# Substitutions in an antibody Fv against a RidA family protein

The target is a RidA family protein from Comamonadaceae.

Target sequence: MFVSGATAGTAAPYDTAQQTRIVFDKILARLAEHGATRDDIRKLTVFLTDIREYALFSEVRNQLFADSPAPPASSAVEARLGSASVRVEIEAIAVRLGG

Starting Fv, with heavy (HC) and light (LC) chains each numbered sequentially: VH: EVKLEESGGGLVQPGGSMKLSCAASGFDISGVDMDWVRQSPEKGLEWVAEIETMSEGYAIHYAESVKGRFTVSRDDSKSSVYLQMNSLRAEDTGIYYCSGGVFAYWGQGTLVTVSA VL: QVVLTQSPGIMSASPGEKVTITCSASSSVFSMYWFQQKPGTSPKLWIYSTSYLASGVPARFRGSGSGTSYSLTISRMEAEDAATYYCQQLGSLPPTFGGGTKLEIK

In silico complex, binder last:
């Protein structure tokens, strides 16, 4: 199961940490539609407008997965994103665990 | 500067149909998730539907109470979002808001009254 | 579906009083969102991602919480703060709102 790239949207001029929280809320909601949770996420692919802001993203990710027995692998790269206000885009790959 | 404006509400009989429009100005809606939310005295604020952006595959989600009866769509070239409502019921009565940018922006709402 | 229960349903506060409105979630959520609505107007995003003030929101407002327990606090009540406040969660479909807290000025 893939969650396509999610962003906080161009109409919401939030900083990278704030956008990351909004994006994770969207990803969690999409997973829940298919009966999946954060614990089913196996991979995150993260696009940052500015890689120097990695810590702003990673702090939020670490909070979300702080008590997870199997946090996902993640990769973050710098990319020019689809709007000037977008600071982060995150794609997720989730696999329902056998049970 | 950012403006969302709903239109198309009014009085309709149970079982009837109605199409709401939402016109956006002051921003480019093509990169923005768009939602419909309704409000009534009985149920308060109730999310109705979402349509996501092209980069998110135009994914659509509906509240269970409207699934199969309502259809959300968007036309980014016209900066517009639509809600086609069929098989209307009394419980669909309320003010319908268009909202965008993860509920950062809201229109003024359009009243839909479903009554015999 | 996550049910949000706001408390109190209605309250009054004098100018300068500290106000706290709570929102309890039926299951844990990652973030909470708050909206202000005045009669005859649409809701306005007031606090997003639990603790961040939306543009134009006075600094006397604060959001806090985690898990199942969240709050909106006004450090010093002003007359213009009289409104209904709604909490919202986005971490589970469908997105859900609390029933609202009507805040009146004494």
């Amino acid at each position: 199961m893939f969650v396509s790239g999610a962003t906080a949207g161009t109409a919401a001029p939030y900083d990278t940490a704030q956008q990351t929280r909004i994006v994770f809320d969207k990803i969690l909601a999409r997973l829940a539609e298919h009966g999946a949770t954060r614990d089913d996420i196996r991979k995150l692919t993260v696009f940052l407008t500015d890689i120097r802001e990695y810590a702003l993203f990673s702090e939020v990710r670490n909070q979300l997965f702080a008590d997870s027995p199997a946090p996902p692998a993640s990769s973050a790269v710098e990319a020019r994103l689809g709007s000037a206000s977008v600071r982060v885009e995150i794609e997720a790959i989730a696999v329902r665990l056998g049970g | 500067e950012v403006k969302l404006e709903e239109s198309g509400g009014g009085l309709v009989q149970p079982g009837g149909s109605m199409k709401l429009s939402c016109a956006a100005s002051g921003f480019d809606i093509s990169g923005v998730d768009m939602d419909w939310v309704r409000q009534s005295p009985e149920k308060g604020l109730e999310w109705v539907a979402e349509i996501e952006t092209m980069s998110e595959g135009y994914a659509i989600h509906y509240a269970e109470s409207v699934k199969g009866r309502f259809t959300v769509s968007r036309d980014d070239s016209k900066s517009s979002v639509y809600l086609q409502m069929n098989s209307l019921r009394a419980e669909d009565t309320g003010i319908y808001y268009c909202s965008g940018g993860v509920f950062a922006y809201w229109g003024q709402g359009t009243l839909v009254t479903v009554s015999a | 579906q996550v049910v949000l229960t706001q408390s109190p349903g209605i309250m009054s506060a004098s100018p300068g009083e500290k106000v706290t409105i709570t929102c309890s979630a039926s299951s844990s959520v990652f973030s909470m969102y708050w909206f202000q609505q005045k009669p005859g107007t649409s809701p306005k995003l007031w606090i997003y991602s639990t603790s961040y003030l939306a543009s134009g929101v006075p600094a006397r407002f604060r959001g806090s919480g985690s898990g199942t327990s969240y709050s909106l606090t006004i450090s010093r009540m002003e007359a213009e703060d009289a409104a209904t406040y709604y909490c919202q969660q986005l971490g589970s479909l469908p997105p859900t709102f609390g029933g609202g807290t009507k805040l009146e000025i004494k």

All structures and binding effects described here are computed, and none has been measured.

## Variant 1: HC Tyr105Pro, LC Tyr48Phe, LC Gly91Ser

Together, these substitutions leave predicted affinity about level with the starting Fv. HC Pro105 gives up the tyrosine's hydrogen bond to the backbone of target Ala11. LC Phe48 still rests against target Gln18 but loses the hydrogen bond to it and the packing on Tyr14, while LC Ser91 only grazes the target. A new backbone hydrogen bond from HC Ala104 to target Thr10 may compensate. The starting Fv remains the parent sequence, on which the next variant is built.

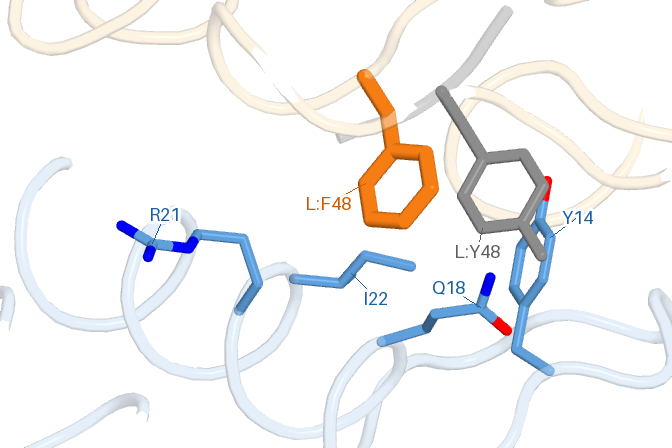
LC Tyr48Phe, with the old side chain in gray, the new one in orange, and target Tyr14, Gln18, Arg21 and Ile22 in blue. Dashes in these pictures mark polar contacts in a single prediction; the text goes by what most predictions agree on, which may be fewer bonds.

## Variant 2: HC Phe27Val, LC Gly91Ala, LC Leu93Val

This variant scores below the parent sequence and is set aside. In the parent, HC Phe27 lies against target Ala11, and LC Leu93 against target Ala29 and Glu33. The shorter valines might not reach these partners, but the complex cannot be modelled reliably and no single substitution can be blamed.

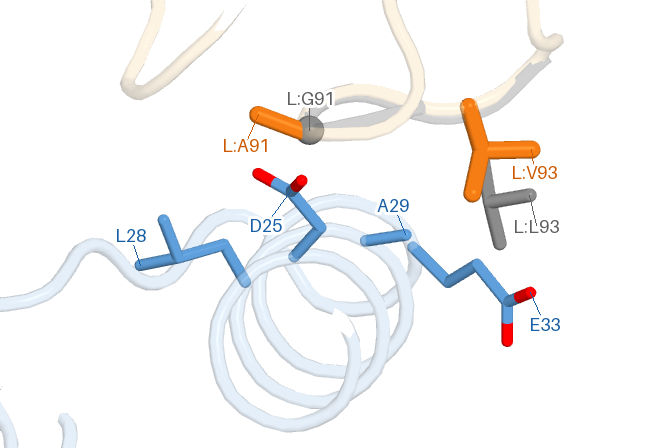
LC Leu93Val and Gly91Ala with target Asp25, Leu28, Ala29 and Glu33.

## Variant 3: LC Gly91Ser

With LC Gly91Ser alone, computed binding holds steady. The CDR-L3 glycine only brushes the target helix, whereas serine hydrogen-bonds to target Asp25 and forms a backbone-to-backbone bond with Ala29. Neighboring LC Leu90 also settles against Asp25. The added contacts bring no clear gain, so the parent sequence stays.

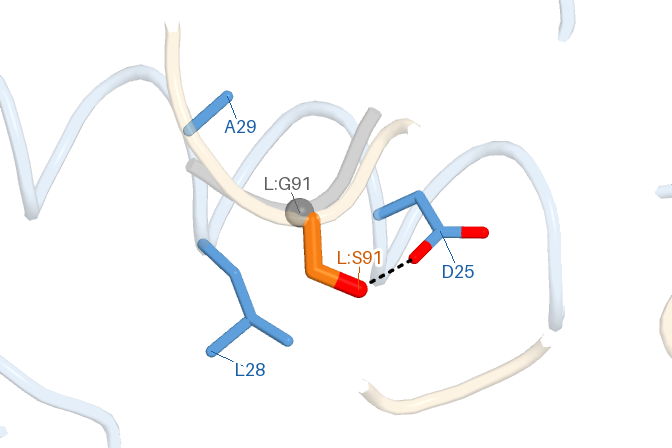
LC Gly91Ser beside target Asp25, Leu28 and Ala29.

## Variant 4: LC Leu93Gly

Removing this CDR-L3 side chain makes little difference to predicted affinity. Leucine's packing against target Ala29 and Glu33 gives way to glancing contact with Ala29 and Ala32, which suggests that this packing contributes little here. The parent sequence keeps its leucine.

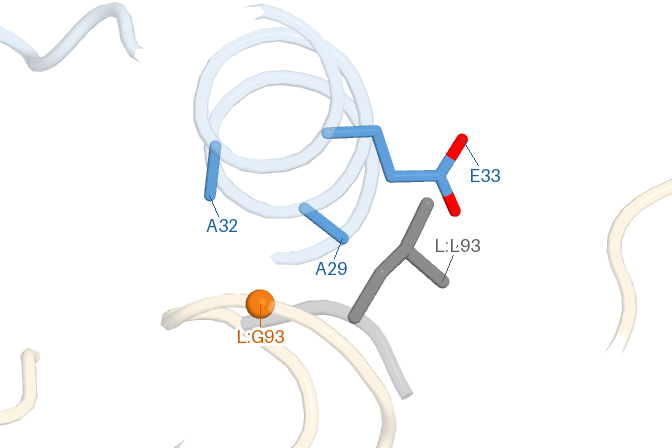
LC Leu93Gly with target Ala29, Ala32 and Glu33.

## Variant 5: HC Ser55Asp, LC Phe30Tyr, LC Tyr52Trp

The combination scores about even with the parent sequence and is not kept. LC Phe30, in CDR-L1, sits among target Arg21, Phe24, Leu28, Val60 and Leu64, and tyrosine retains only Leu28. LC Trp52 keeps target Arg21 but loses Gln18. HC Asp55 brings a negative charge near target Glu89, where serine had no lasting contact. These changes look unfavorable and do not explain the level result.

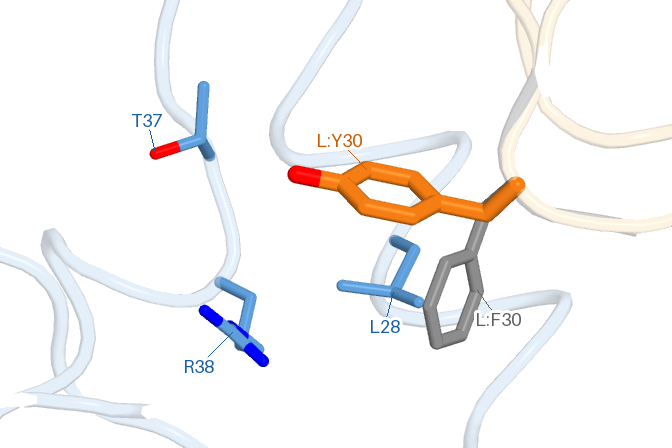
LC Phe30Tyr with target Leu28, Thr37 and Arg38, the old binder overlaid on the new pose.

## Variant 6: LC Phe30Tyr

On its own, LC Phe30Tyr leaves computed binding essentially unchanged. The ring again keeps only target Leu28, perhaps because its hydroxyl suits the largely nonpolar patch poorly. Gains elsewhere may balance this: LC Tyr48 meets target Ile22, and LC Ser49 and Tyr52 hydrogen-bond to target Asp25 and Arg21, respectively. Phenylalanine stays.

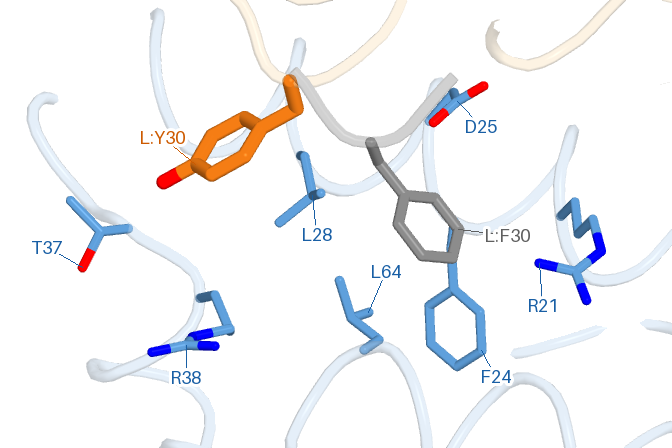
LC Phe30Tyr with target residues including Arg21, Phe24, Leu28 and Leu64.

## Variant 7: HC Val102Leu, LC Tyr33Val, LC Tyr52Ser

Predicted affinity falls sharply, and the variant is dropped. Valine cannot make the hydrogen bond from LC Tyr33 to target Asp25, and serine lacks the ring that LC Tyr52 lays against target Gln18 and Arg21. HC Leu102 adds bulk where valine met target Ile22. Any of these could matter, but no dependable pose is available to separate them.

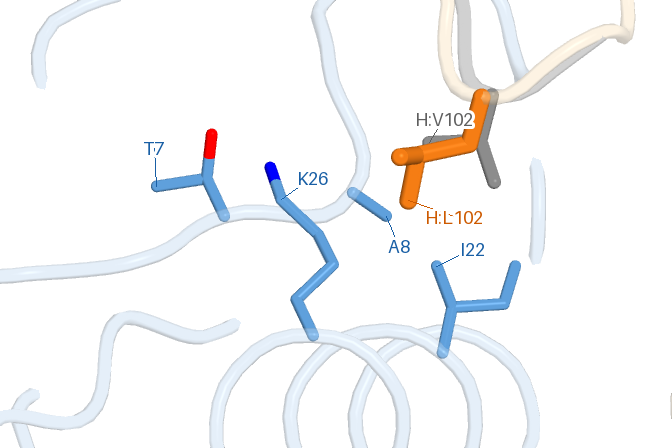
HC Val102Leu, overlaid on the earlier design's pose, with target Thr7, Ala8, Ile22 and Lys26.

## Variant 8: HC Val102His

Histidine at this CDR-H3 position is predicted neither to boost nor to diminish binding. It preserves valine's contact with target Ile22 and also reaches Lys26. The site seems to accept a larger, more polar side chain without rewarding it, and valine is retained.

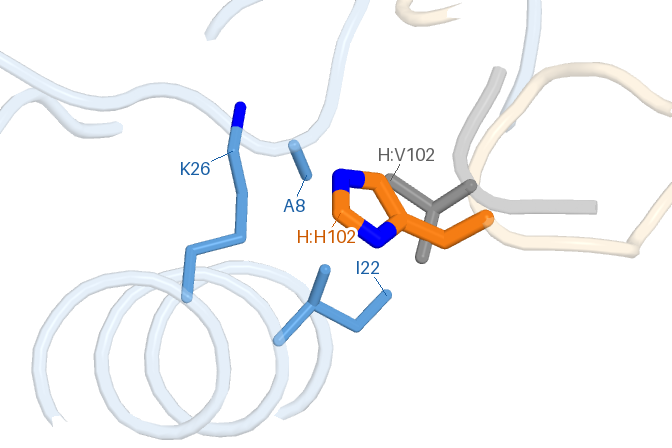
HC Val102His beside target Ala8, Ile22 and Lys26.

## Variant 9: HC Phe27Leu, LC Ser49Lys, LC Leu93Ile

This variant is expected to be a much weaker binder and is discarded. LC Ser49, in CDR-L2, lies against target Arg21, so lysine could bring both crowding and charge repulsion. The other substitutions keep nonpolar side chains at positions facing target Ala11 and Ala29. Lysine is a plausible cause, but it is not tested alone and the variant's pose is uncertain.

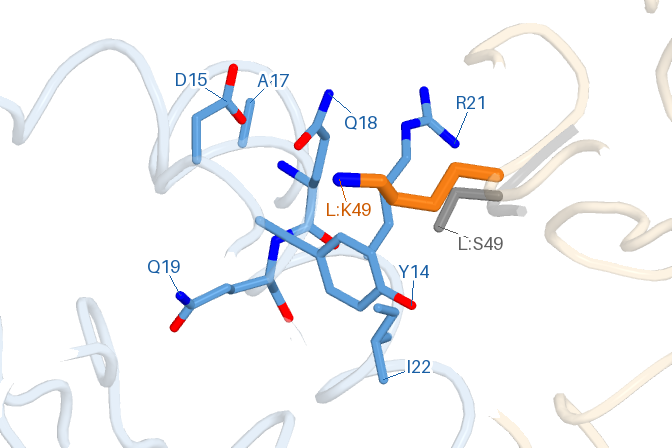
LC Ser49Lys, overlaid on the earlier design's pose, with target residues including Tyr14, Gln18, Arg21 and Ile22.

## Variant 10: HC Tyr105Pro

Predicted affinity rises with HC Tyr105Pro alone, and this becomes the parent sequence. Proline gives up tyrosine's hold on target Ala11, but nearby HC Phe103 now lies against target Ala11, Ala12 and Pro13. Proline's restricted backbone may reshape CDR-H3 enough to outweigh packing lost at HC Phe27, HC Val102 and LC Tyr48. Since LC Gly91Ser alone is neutral, LC Tyr48Phe may have masked this benefit in variant 1.

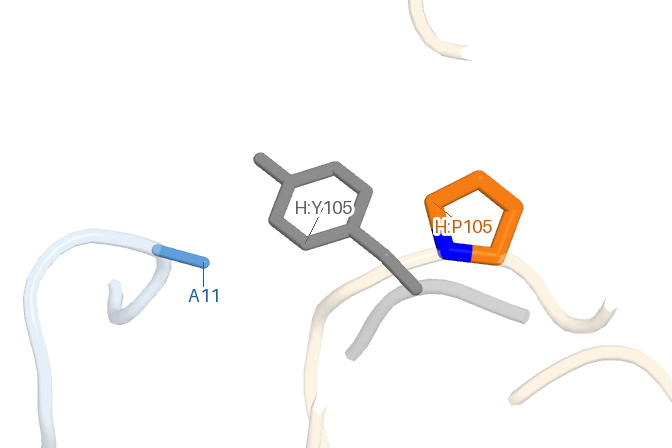
HC Tyr105Pro with target Ala11.

## Variant 11: HC Val32Thr, HC Phe103Tyr, LC Gly91Arg

Computed binding goes down, so the parent sequence stands. The pose shifts, and HC Tyr103 loses phenylalanine's contacts with target Ala11, Ala12, Pro13 and Ile22. LC Arg91 lacks the backbone hydrogen bond that glycine makes to target Ala29 in this parent, and LC Phe30 withdraws from target Phe24, Val60 and Gln63. New contacts, including HC Thr32 against target Gly9, apparently do not make up the difference.

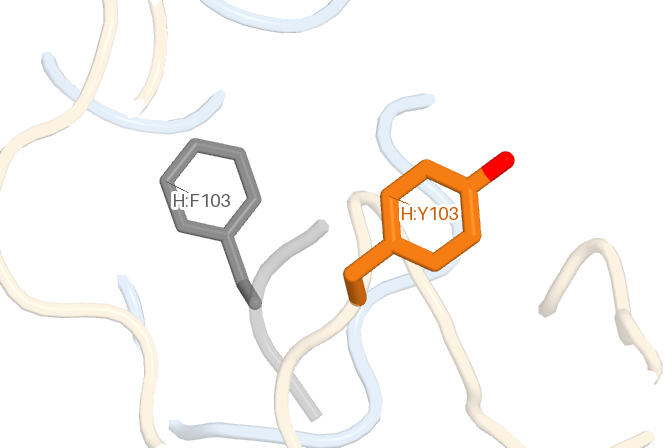
HC Phe103Tyr, the old binder overlaid on the new pose, with no target residue close enough to draw.

## Variant 12: LC Gly91Ser

In the HC Pro105 background, LC Gly91Ser again scores level with the parent sequence. Serine keeps the backbone bond to target Ala29 and adds a hydrogen bond to Asp25. That bond may do little more than repay the cost of taking polar groups out of water. The variant is not adopted.

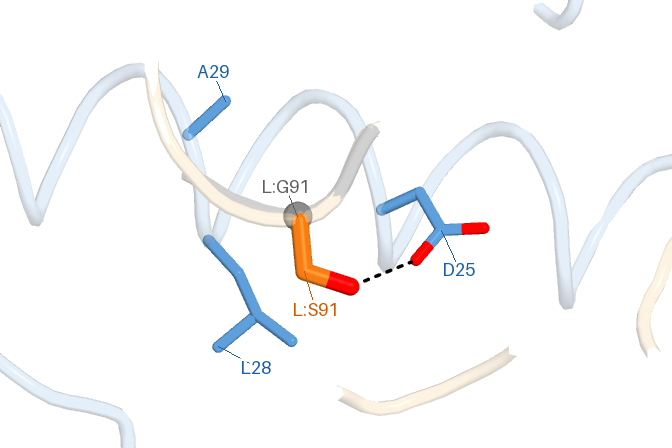
LC Gly91Ser with target Asp25, Leu28 and Ala29.

## Variant 13: HC Gly31Glu, LC Gly91Ser, LC Pro95Leu

This set is predicted to boost binding, and all three substitutions enter the parent sequence. HC Glu31 reaches target Ser83, and its CDR-H1 neighbors engage a target loop: HC Val32 rests on Gly9 and Thr10, and HC Asp33 bonds backbone to backbone with Gly9. Meanwhile, HC Phe103 leaves target Ala11 through Pro13.

LC Ser91 bonds to target Asp25 and Ala29 and now also presses against Leu28, while LC Leu95 has no stable target contact. Because serine alone is neutral, the gain probably needs HC Glu31, an indirect effect of LC Leu95, or both.

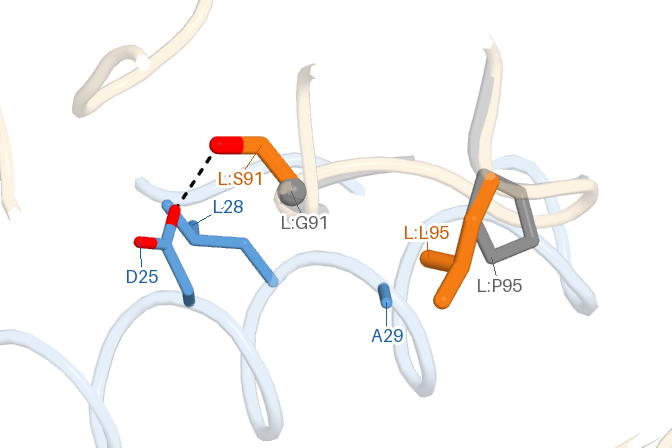
LC Gly91Ser and Pro95Leu with target Asp25, Leu28 and Ala29.

## Variant 14: HC Glu56Asn, LC Leu90Phe, LC Ser91Leu

The variant scores far below the parent sequence and is rejected. HC Asn56, shorter and uncharged, loses glutamate's salt bridge to target Lys26 and its hydrogen bonds to Thr7. LC Leu91 trades serine's bonds to target Asp25 and Ala29 for packing on Ala32, while LC Phe90 touches target Asp25 and Lys26. The pose shifts and HC Asp33 leaves target Gly9. Lost polar anchors and added CDR-L3 bulk may both contribute.

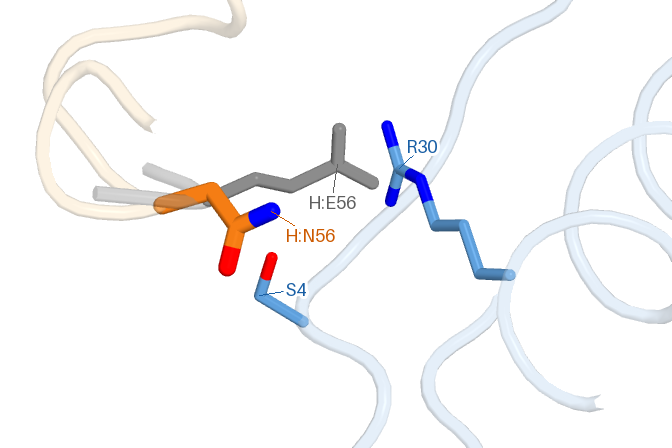
HC Glu56Asn with target Ser4 and Arg30, the old binder overlaid on the new pose.

## Variant 15: HC Glu52Asp, LC Tyr33Trp, LC Tyr48Trp

Computed binding goes up, making this the new parent sequence. HC Asp52 preserves the salt bridge to target Arg30. LC Trp33 packs against target Ile22, which tyrosine only skimmed. In the framework, LC Trp48 loses the hydrogen bond to target Gln18 but covers Ile22 as well as Tyr14 and Gln18. LC Ser49 also gains a hydrogen bond to target Arg21. Burial of Ile22 by the larger rings is a plausible explanation, although no substitution is isolated.

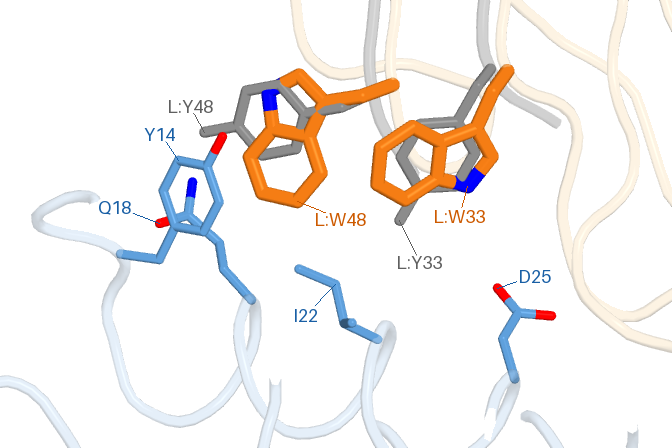
LC Tyr48Trp and Tyr33Trp with target Tyr14, Gln18, Ile22 and Asp25.

## Variant 16: LC Leu93Ile

Predicted affinity barely moves with LC Leu93Ile. Isoleucine meets target Ala29 and Glu33 just as leucine does, consistent with the tolerance already seen for glycine here. The parent sequence is unchanged.

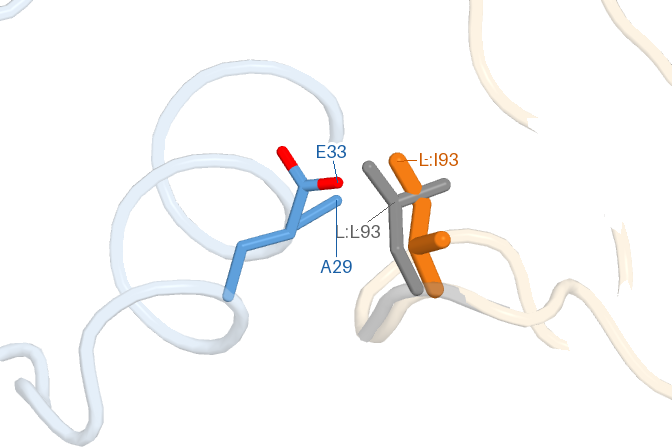
LC Leu93Ile beside target Ala29 and Glu33.

## Variant 17: LC Trp48Tyr, LC Leu90Ala, LC Leu93Ser

These substitutions are predicted to diminish binding greatly, and none is kept. LC Tyr48 recovers the hydrogen bond to target Gln18 but loses Ile22. LC Ala90 hardly reaches target Asp25, and LC Ser93 keeps target Glu33 but not Ala29. Given the earlier tolerance at LC position 93, reduced packing at the other two positions seems the likelier cause.

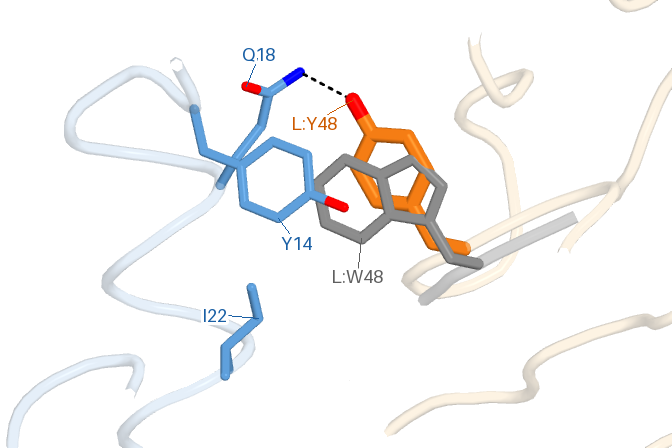
LC Trp48Tyr with target Tyr14, Gln18 and Ile22.

## Variant 18: LC Ser91Asn

With this single substitution, predicted affinity falls steeply, so serine stays. Asparagine makes the same kinds of contact with target Asp25, Leu28 and Ala29, while LC Phe30 loses its packing against Asp25. The contacts do not explain so large a drop, though the site may be too tight for the larger side chain.

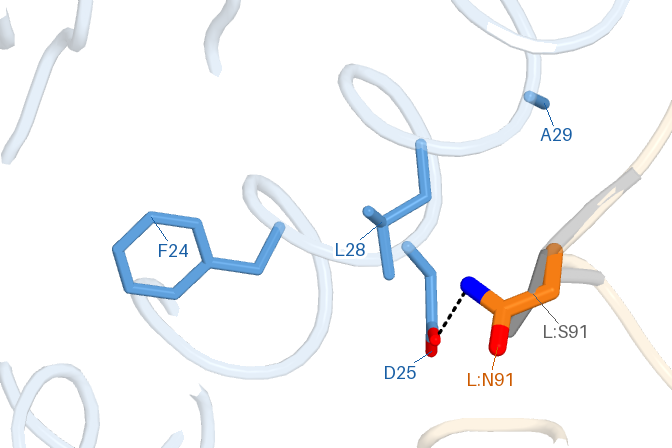
LC Ser91Asn with target Phe24, Asp25, Leu28 and Ala29.

## The resulting design

Variant 15 is the best overall and is expected to be a far stronger binder than the starting Fv, with a confidently modelled interface. It carries HC Gly31Glu, Glu52Asp and Tyr105Pro, and LC Tyr33Trp, Tyr48Trp, Gly91Ser and Pro95Leu.

Final sequence: VH: EVKLEESGGGLVQPGGSMKLSCAASGFDISEVDMDWVRQSPEKGLEWVAEIDTMSEGYAIHYAESVKGRFTVSRDDSKSSVYLQMNSLRAEDTGIYYCSGGVFAPWGQGTLVTVSA VL: QVVLTQSPGIMSASPGEKVTITCSASSSVFSMWWFQQKPGTSPKLWIWSTSYLASGVPARFRGSGSGTSYSLTISRMEAEDAATYYCQQLSSLPLTFGGGTKLEIK

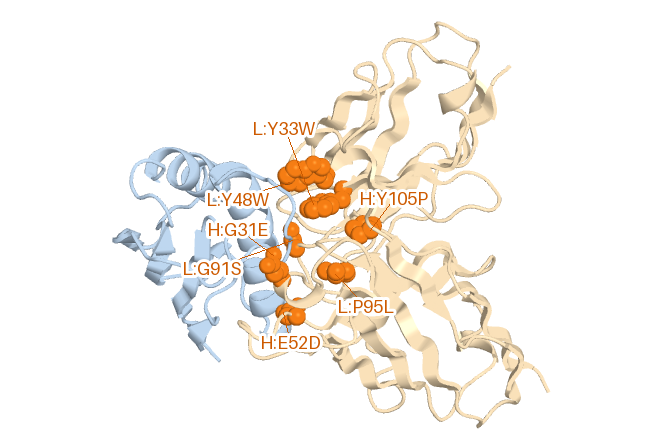
The final complex, with the target in pale blue, the binder in pale orange and side chains that differ from the start as orange spheres.

## What this target wants from a binder

The predictions favor aromatic cover over the target's Gln18 to Leu28 helical face. Tryptophans at LC 33 and 48 converge on target Ile22, LC Tyr52 lies over Gln18 and Arg21, and LC Phe30 occupies the patch around Phe24, Leu28, Val60 and Leu64, although tyrosine is tolerated at LC 30. Target Asp25 takes hydrogen bonds from LC Ser31 and Ser91 and packing from LC Leu90.

On the heavy chain, the favored design sets acidic side chains against basic ones: HC Asp33 and Glu56 pair with target Lys26, and either acid at HC 52 pairs with Arg30. HC Val32, Asp33 and Gly101 hold the target's Gly9 to Ala11 loop, and HC Glu31 reaches Ser83. Proline at HC 105 is the only substitution predicted to help on its own, apparently through loop shape.

The predictions argue for keeping LC 91 small, since asparagine alone is costly and arginine and leucine appear only in lower-scoring variants. Less certainly, because the evidence comes from combinations, they disfavor lysine at LC 49, loss of the acid at HC 56, and smaller side chains at LC 33, 48, 52 and 90. LC 93 and HC 102 accept the single substitutions tried, with no predicted gain.